# Substitutions in a minibinder against a peptidoglycan binding-like domain-containing protein

The starting design is a helical, 67-residue minibinder that rests its first and third helices on the target, a peptidoglycan binding-like domain-containing protein.

Target sequence: MRIHGRTLRGAAIALSLAAAGTLAMGTGPASAKVSDGWVRGYDTWTDDWNDEGVLSQYNYSASNAVGLWQRILVAEGAKLDNGSNFVVNNIDCYFGDKTHQATMNLQKRWGLTADGKVGSGTFGRANKNLFKNFGSTVRGETLHLTYKAGDGTIEHFSRNTEGKYRFLDMQNNERQAGYTYRTCRT

Starting design: DKEEIKEMIKLSDEIFKKRDEIKEKLKNAKDPEEEIKKLVKEFAGDKSEKFKEVAKSILEDFLNEVK

Modelled complex:
């Protein structure tokens, strides 16, 4: 069936149309661009974050997409300017001064432009730290991933049946990483 | 489109204003997924699929808070 020849459920059709935006980009579902509304990917995970929109104190600053990034900051032990770590209690889905500082300092650690803004270069660099854990890369199925920080710290992420990335917020509630809403509690 | 994003944020804020009421409905629902479908129709029934998808995701996040 795997040619999508399963069933004549007009099979490939639906998935074909999704791919009409092409996994490559822009309007593509593989693009986790702001126009897609979520940090989202399909098929292989290895480039899912290469097309993310810019997150900053001024762009999508109150959004669950920020929360996903904040979970990465925690995993990386990113430093505030005073030398303390960005921590779980900071995962509030709001891109404030602490998130800006931690982002800049992580960018410096990674040899990137340290502007404190999370564009495709910064998000794509984080993507290299994602590894398959279990689940499936087949569209419509959930994929569980391991994020491995530079010091070996491990964090779990998942990509749900609609391709949306999920993360745990400061209260251990699972959230979908949308650009246009904030459901994290502080 | 910038205007569309602005309207999505407005919808999101409207749903969030009723978060406690919605969480209580979802906690008491026999079929929370069906209740979410009803709520999506209530908030975004006359809107495009993208808006319905946003509403659905917010409501799913609320459901996770009561599970």
């Amino acid at each position: 069936m795997r040619i999508h020849g399963r069933t004549l459920r007009g099979a490939a059709i639906a998935l074909s149309l999704a791919a009409a935006g092409t996994l490559a980009m822009g309007t593509g579902p593989a693009s986790a661009k702001v126009s897609d509304g979520w940090v989202r990917g399909y098929d292989t995970w290895t480039d899912d974050w290469n097309d993310e929109g810019v997150l900053s104190q001024y762009n999508y600053s109150a959004s669950n997409a920020v929360g996903l990034w904040q979970r990465i900051l925690v995993a990386e032990g990113a430093k505030l300017d005073n030398g303390s770590n960005f921590v779980v209690n900071n995962i509030d889905c709001y891109f404030g001064d602490k998130t800006h500082q931690a982002t800049m300092n992580l960018q410096k650690r990674w040899g990137l432009t340290a502007d404190g803004k999370v564009g495709s270069g910064t998000f794509g660099r984080a993507n290299k730290n994602l590894f398959k854990n279990f689940g499936s890369t087949v569209r419509g199925e959930t994929l569980h991933l391991t994020y491995k920080a530079g010091d070996g710290t491990i964090e779990h992420f998942s990509r749900n049946t609609e391709g949306k990335y999920r993360f745990l917020d400061m209260q251990n509630n699972e959230r979908q990483a949308g650009y246009t809403y904030r459901t994290c509690r502080t | 489109d910038k205007e569309e994003i602005k309207e999505m944020i407005k919808l999101s804020d409207e749903i969030f204003k009723k978060r406690d009421e919605i969480k209580e409905k979802l906690k008491n629902a026999k079929d929370p997924e069906e209740e979410i479908k009803k709520l999506v129709k209530e908030f975004a029934g006359d809107k495009s699929e993208k808006f319905k998808e946003v509403a659905k995701s917010i409501l799913e996040d609320f459901l996770n808070e009561v599970k």

Helix 1 lies against the target's Tyr60, Thr180 and Tyr181. Helix 3 runs from the target's Trp38 and Arg40, past Glu162, Lys164 and Tyr181, to Arg175, Gln176 and Thr183. All structures and outcomes here are computational predictions, and none has been measured. Each round alters the best design so far and is compared with it.

## Round 1: Ile9 to Glu

Changing Ile9 to Glu in helix 1 is predicted to stabilize the complex. Isoleucine packs against the target's Thr180, whereas glutamate finds no lasting partner, and the binder's Ser57 loses a backbone hydrogen bond to target Gln176. These losses do not explain the gain, though the position may simply suit a polar residue. Glu9 is carried forward.

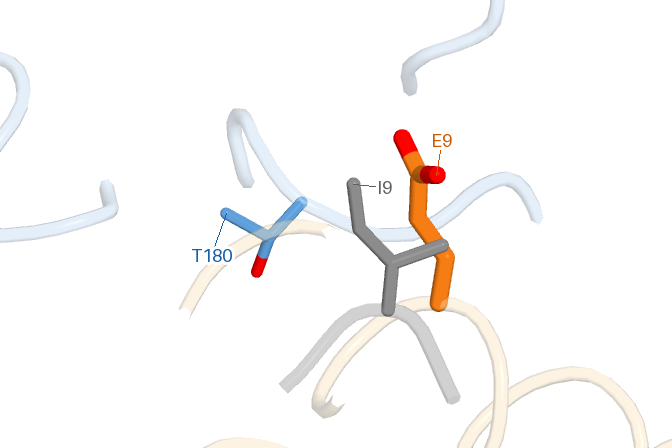
Ile9 to Glu beside target Thr180, with the old side chain gray, the new one orange and the target blue. Throughout, dashed lines are the polar contacts of just the one model drawn; some don't hold up in repeat predictions, and the text doesn't count them.

## Round 2: Ile5 to Tyr and Asp61 to Asn

Together, Ile5 to Tyr and Asp61 to Asn are predicted to destabilize the complex severely, and the variant cannot be placed reliably. Ile5 now only grazes target Tyr60. Asp61, in helix 3, hydrogen-bonds to the target's Asn64, Thr183 and Gln176 backbone and lies against Arg175. Swapping a charged oxygen for an amide could upset that network, but either substitution may be responsible.

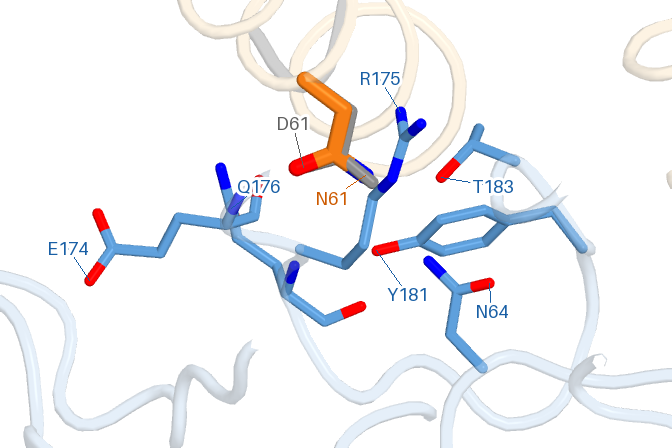
Asp61 to Asn, overlaid on the earlier pose, near target Asn64, Arg175, Gln176 and Thr183.

## Round 3: Ile5 to Leu and Lys56 to Glu

A large destabilization is predicted for Ile5 to Leu with Lys56 to Glu. Leu5 settles against target Thr180. In helix 3, the salt bridge from Lys56 to target Glu162 gives way to two neighboring negative charges. Repulsion is the likelier cause, although the substitutions are not tested separately.

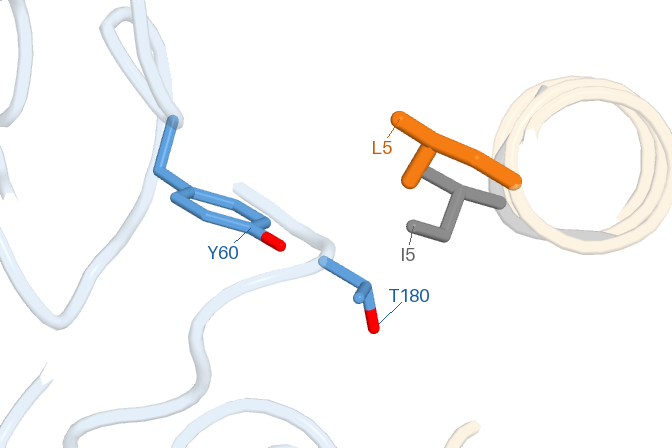
Ile5 to Leu with target Tyr60 and Thr180.

## Round 4: Phe16 to Ile and Lys50 to Leu

Pairing Phe16 to Ile with Lys50 to Leu is predicted to destabilize the complex greatly, leaving no trustworthy pose. Phe16, in helix 1, skims the target's Arg182, Thr183 and Arg185. Lys50, in helix 3, hydrogen-bonds to the backbone of target Ser35, which a leucine side chain cannot do. The two effects cannot be separated.

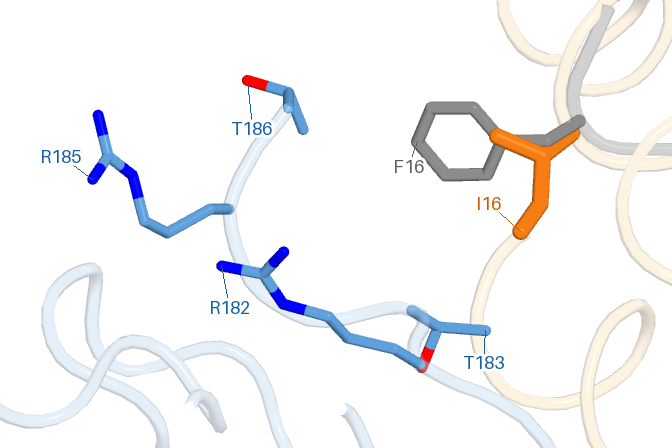
Phe16 to Ile, overlaid on the earlier pose, near target Arg182, Thr183, Arg185 and Thr186.

## Round 5: Ile5 to Lys and Glu53 to Ile

Ile5 to Lys plus Glu53 to Ile is predicted to be strongly destabilizing. Lys5 holds no steady contact. In helix 3, Ile53 still touches target Trp38 but gives up the glutamate's salt bridges to Arg40 and Lys164, plausibly the main cost. The binder's Met8, Lys50 and Lys56 lose contacts too.

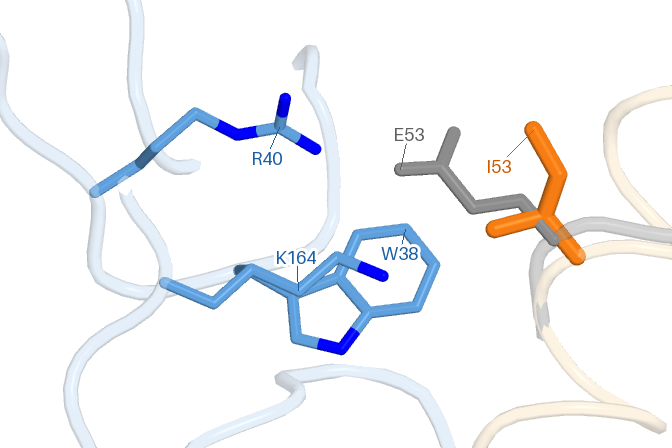
Glu53 to Ile with target Trp38, Arg40 and Lys164.

## Round 6: Ser57 to Asp

Ser57 to Asp, in helix 3, is predicted to destabilize the complex. Serine sits against the target's Trp38 and Tyr181 and hydrogen-bonds to Trp38, Lys164 and Gln176. Aspartate adds a hydrogen bond to Tyr181 and forms a salt bridge with Lys164, but brings its charge near Glu162. The binder's Asp61 also loses its bond to the target's Gln176 backbone. The site seems to prefer a small, neutral side chain, even over one that makes more contacts.

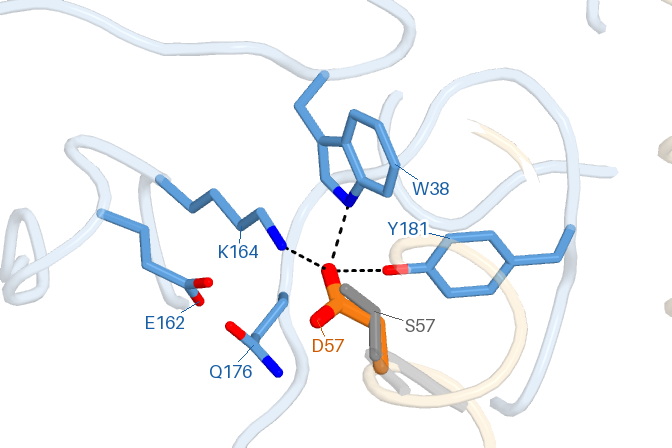
Ser57 to Asp among target Trp38, Glu162, Lys164, Gln176 and Tyr181.

## Round 7: Lys56 to Arg and Ser57 to Arg

With Lys56 to Arg and Ser57 to Arg, the prediction is a far less stable complex, and its arrangement is uncertain. Arg56 could in principle still pair with target Glu162. Arg57 is more suspect, since it puts a long, positive side chain where serine fits beside target Lys164.

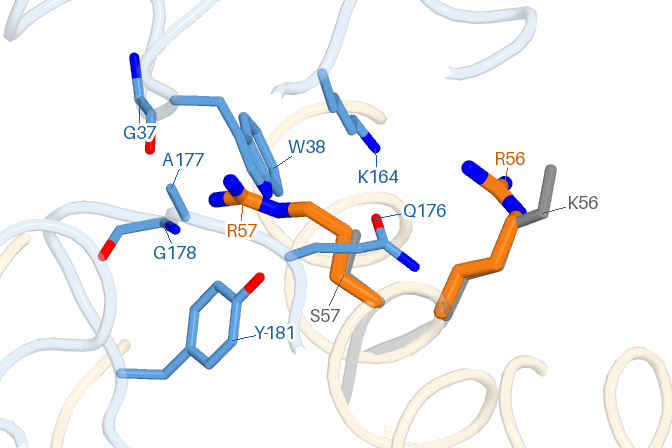
Lys56 to Arg and Ser57 to Arg, overlaid on the earlier pose, near target Trp38, Lys164, Gln176 and Tyr181.

## Round 8: Ser12 to Asn

Ser12 to Asn, in helix 1, is predicted to stabilize the complex. By this stage serine only brushes target Tyr181. Asparagine packs against that ring and hydrogen-bonds to the target's Arg182 backbone and to Arg185. Its longer reach and its amide, which both donates and accepts hydrogen bonds, appear to suit this loop. Asn12 is kept.

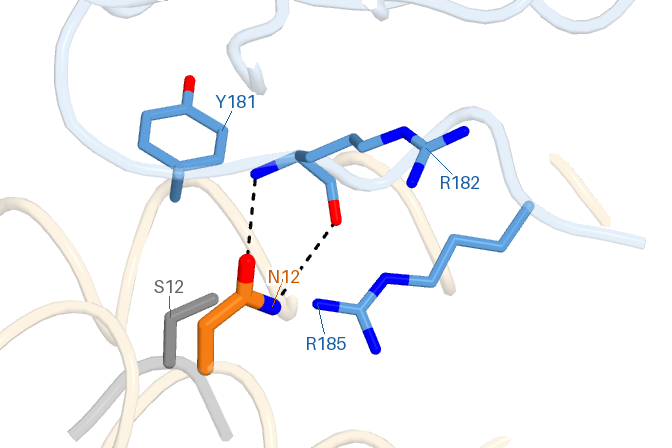
Ser12 to Asn with target Tyr181, Arg182 and Arg185.

## Round 9: Asp13 to Gly

Replacing Asp13 with Gly is predicted to destabilize the complex sharply. The aspartate forms a salt bridge with target Arg185, while glycine has no side chain to offer. Glycine is also a poor helix former, so a looser helix 1 may account for much of the loss.

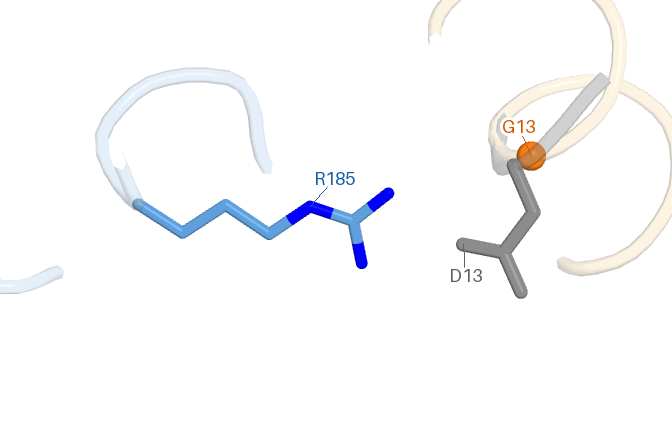
Asp13 to Gly beside target Arg185.

## Round 10: Ser57 to His

Ser57 to His is predicted to destabilize the complex heavily, and no dependable pose emerges. A histidine ring is probably too large for the space between the target's Trp38 and Tyr181, where serine makes its hydrogen bonds.

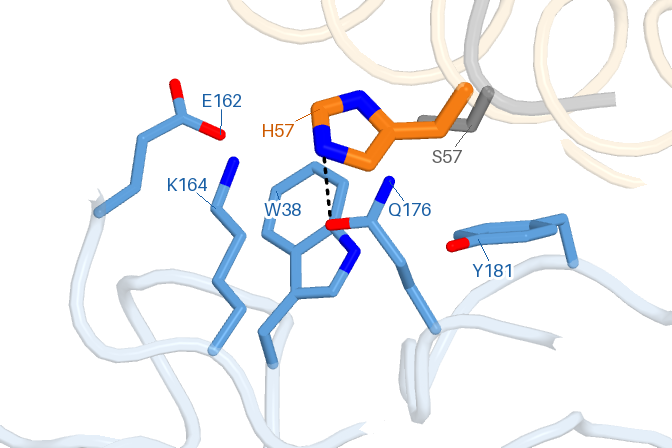
Ser57 to His among target Trp38, Glu162, Lys164, Gln176 and Tyr181.

## Round 11: Glu60 to Asn

For Glu60 to Asn, in helix 3, the predicted destabilization is large and the binder's placement doubtful. Glu60 lies near the like-charged Glu162 of the target but also hydrogen-bonds to its Gln176. The shorter asparagine may not reach Gln176, a loss that could outweigh any relief from repulsion.

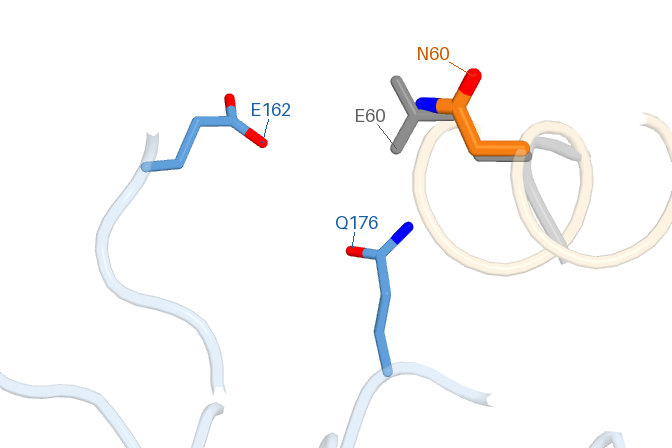
Glu60 to Asn, overlaid on the earlier pose, with target Glu162 and Gln176.

## Round 12: Met8 to Leu and Glu9 to Lys

Met8 to Leu and Glu9 to Lys are jointly predicted to stabilize the complex. Leucine packs against target Thr180 as methionine does, and lysine, like glutamate, has no steady partner. The contacts reveal neither the reason for the gain nor which substitution supplies it. Both are carried forward.

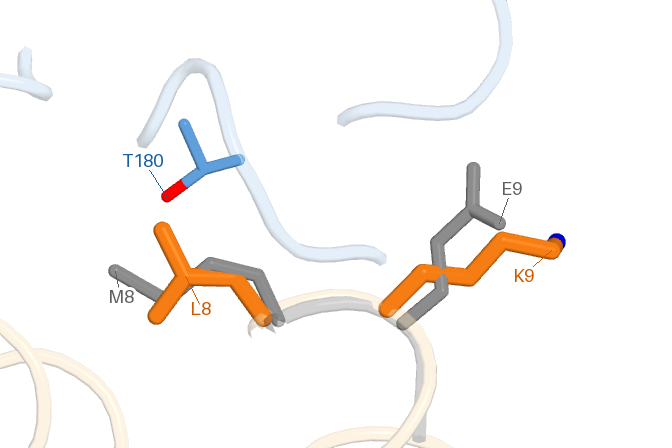
Met8 to Leu and Glu9 to Lys near target Thr180.

## Round 13: Glu65 to Arg

Glu65 to Arg, at the end of helix 3, is predicted to be highly destabilizing. Glutamate rests on the target's Asn173 and Arg175 and forms a salt bridge with the latter. Arginine keeps only a glancing contact with Asn173, presumably because Arg175 repels it. The binder's Asp13 also loses its salt bridge to target Arg185.

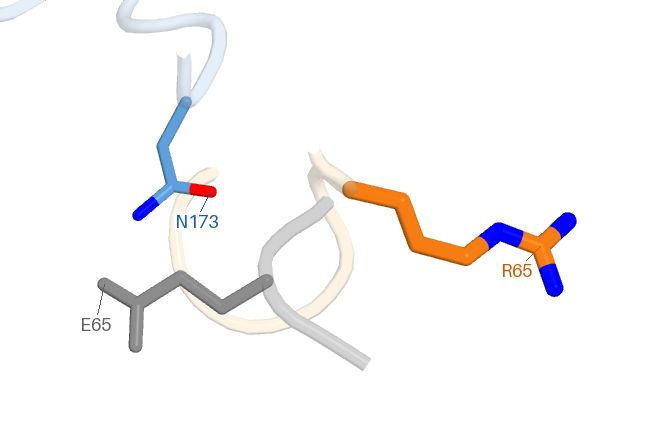
Glu65 to Arg near target Asn173, with the old binder overlaid on the new pose.

## Round 14: Arg19 to Asn and Asp61 to His

Combining Arg19 to Asn with Asp61 to His is predicted to destabilize the complex greatly, with no convincing pose. Arg19, in helix 1, is only in marginal contact with the target's Arg185 and Thr186. Histidine brings bulk into the hydrogen-bond network of Asp61. As in round 2, suspicion falls on position 61, though it is never changed alone.

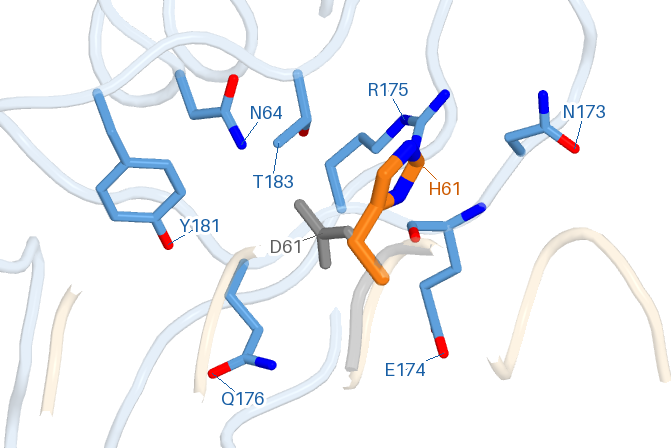
Asp61 to His, overlaid on the earlier pose, near target Asn64, Arg175, Gln176 and Thr183.

## Round 15: Phe16 to Gln

Phe16 to Gln is predicted to leave the stability of the complex essentially unchanged. Phenylalanine now packs against the target's Thr183 and Arg185, and glutamine trades this for a hydrogen bond to the Arg182 backbone. The binder's Arg19 moves against target Arg185 despite their like charges, and Asp13 loses its salt bridge, which suggests that this bridge alone does not explain round 9. The best design so far retains Phe16.

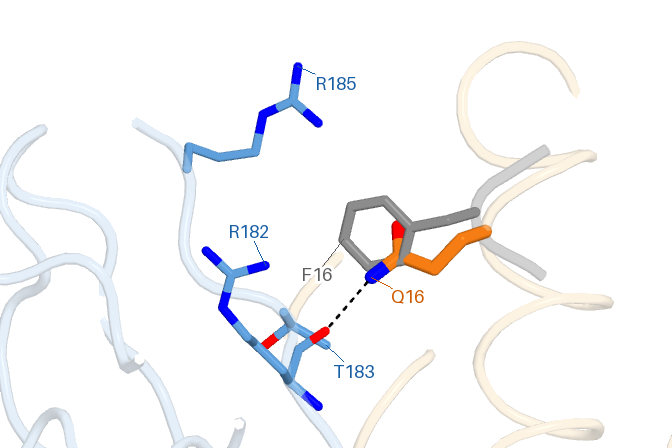
Phe16 to Gln with target Arg182, Thr183 and Arg185.

## Round 16: Glu53 to Pro and Ser57 to Leu

A steep loss of stability is predicted for Glu53 to Pro with Ser57 to Leu, and the pose is unreliable. Proline cannot form salt bridges with the target's Arg40 and Lys164 and may distort helix 3. Leucine is bulkier than serine and cannot replace its hydrogen bonds to target Lys164 and Gln176. Either could be enough.

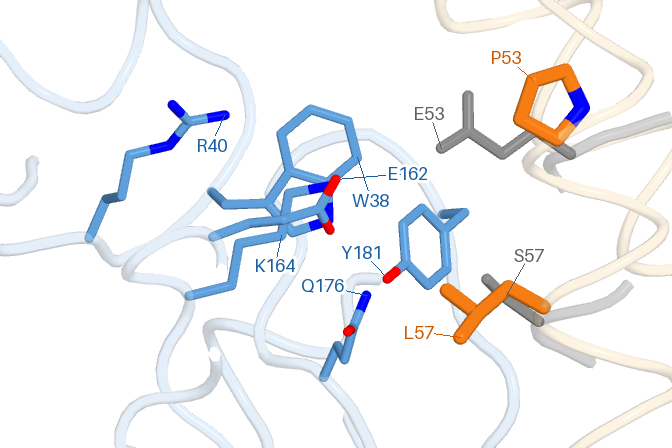
Glu53 to Pro and Ser57 to Leu near target Trp38, Arg40, Lys164, Gln176 and Tyr181.

## Round 17: Leu8 to Pro and Lys56 to Asn

Leu8 to Pro alongside Lys56 to Asn is predicted to destabilize the complex. Proline still touches target Thr180 but may strain helix 1, while asparagine gives up the salt bridge to target Glu162. Both could contribute.

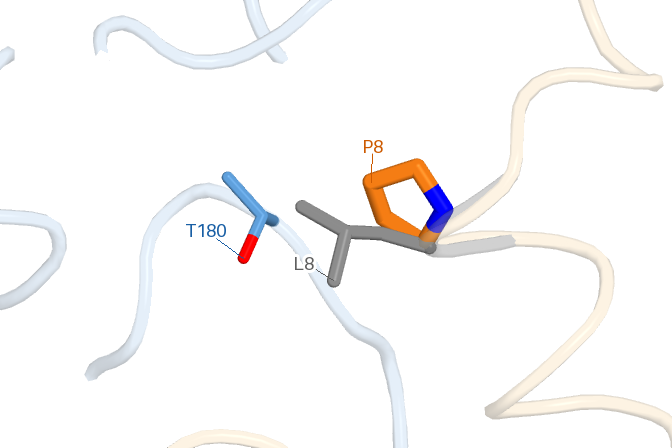
Leu8 to Pro beside target Thr180, with the old binder overlaid on the new pose.

## Round 18: Lys9 to Trp

Lys9 to Trp is predicted to destabilize the complex drastically. Lysine has no steady contact, and tryptophan merely brushes the target's Ala62 and Thr180. The contacts do not account for so large a drop, though a mostly unburied hydrophobic ring may be unfavorable here.

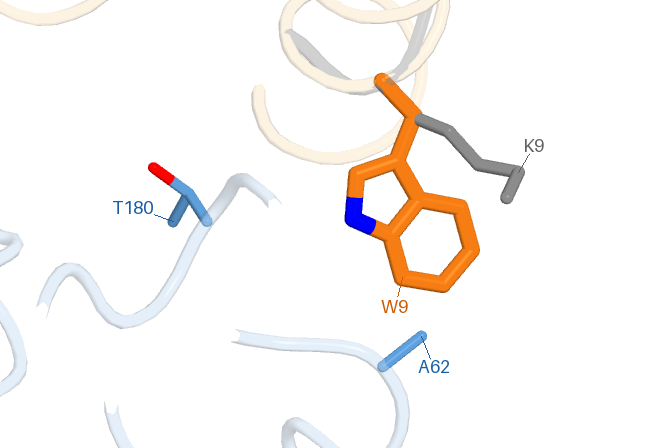
Lys9 to Trp near target Ala62 and Thr180, with the old binder overlaid on the new pose.

## The final design

The best design overall comes from round 12 and differs from the start by Met8 to Leu, Ile9 to Lys and Ser12 to Asn. It is predicted to form a much more stable complex than the starting design, and its interface is modelled with confidence.

Final design: DKEEIKELKKLNDEIFKKRDEIKEKLKNAKDPEEEIKKLVKEFAGDKSEKFKEVAKSILEDFLNEVK

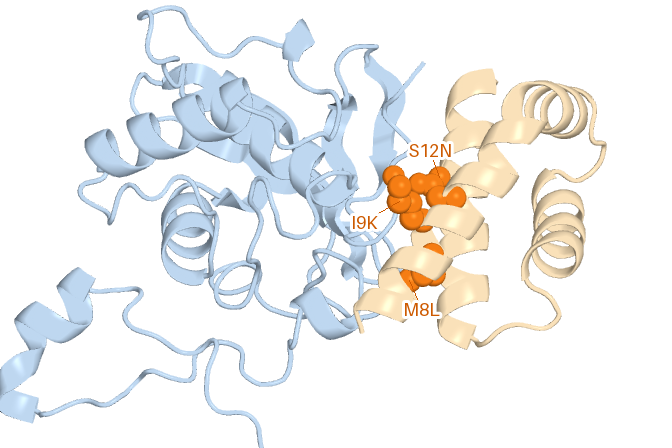
The final complex, with the target pale blue, the binder pale orange and the side chains that differ from the start as orange spheres.

## What the target wants from a binder

The predictions favor keeping helix 3 as it starts, since it carries most of the interface. Position 57 wants a small, neutral hydrogen bonder such as serine, with Val54 and Ile58 packing against the target's Trp38 and Tyr181 around it. Glu60 supplies a hydrogen bond to target Gln176, and Glu65 complements the charge of target Arg175. Evidence from paired substitutions also points to an acid at 53 for the target's Arg40 and Lys164, lysine at 56 for its Glu162, and aspartate at 61 for its Asn64, Gln176 and Thr183.

On helix 1, the predictions favor asparagine at 12, reaching the target's Tyr181 and Arg182 backbone, and aspartate over glycine at 13. Leucine at 8 provides a nonpolar contact with target Thr180, position 9 does best with a flexible, charged residue, and 16 accepts phenylalanine or glutamine.

The predictions disfavor bulk or charge at 57, tryptophan at 9, charge reversals at 56 and 65, and glycine or proline within the contacting helices, although proline appears only in paired substitutions.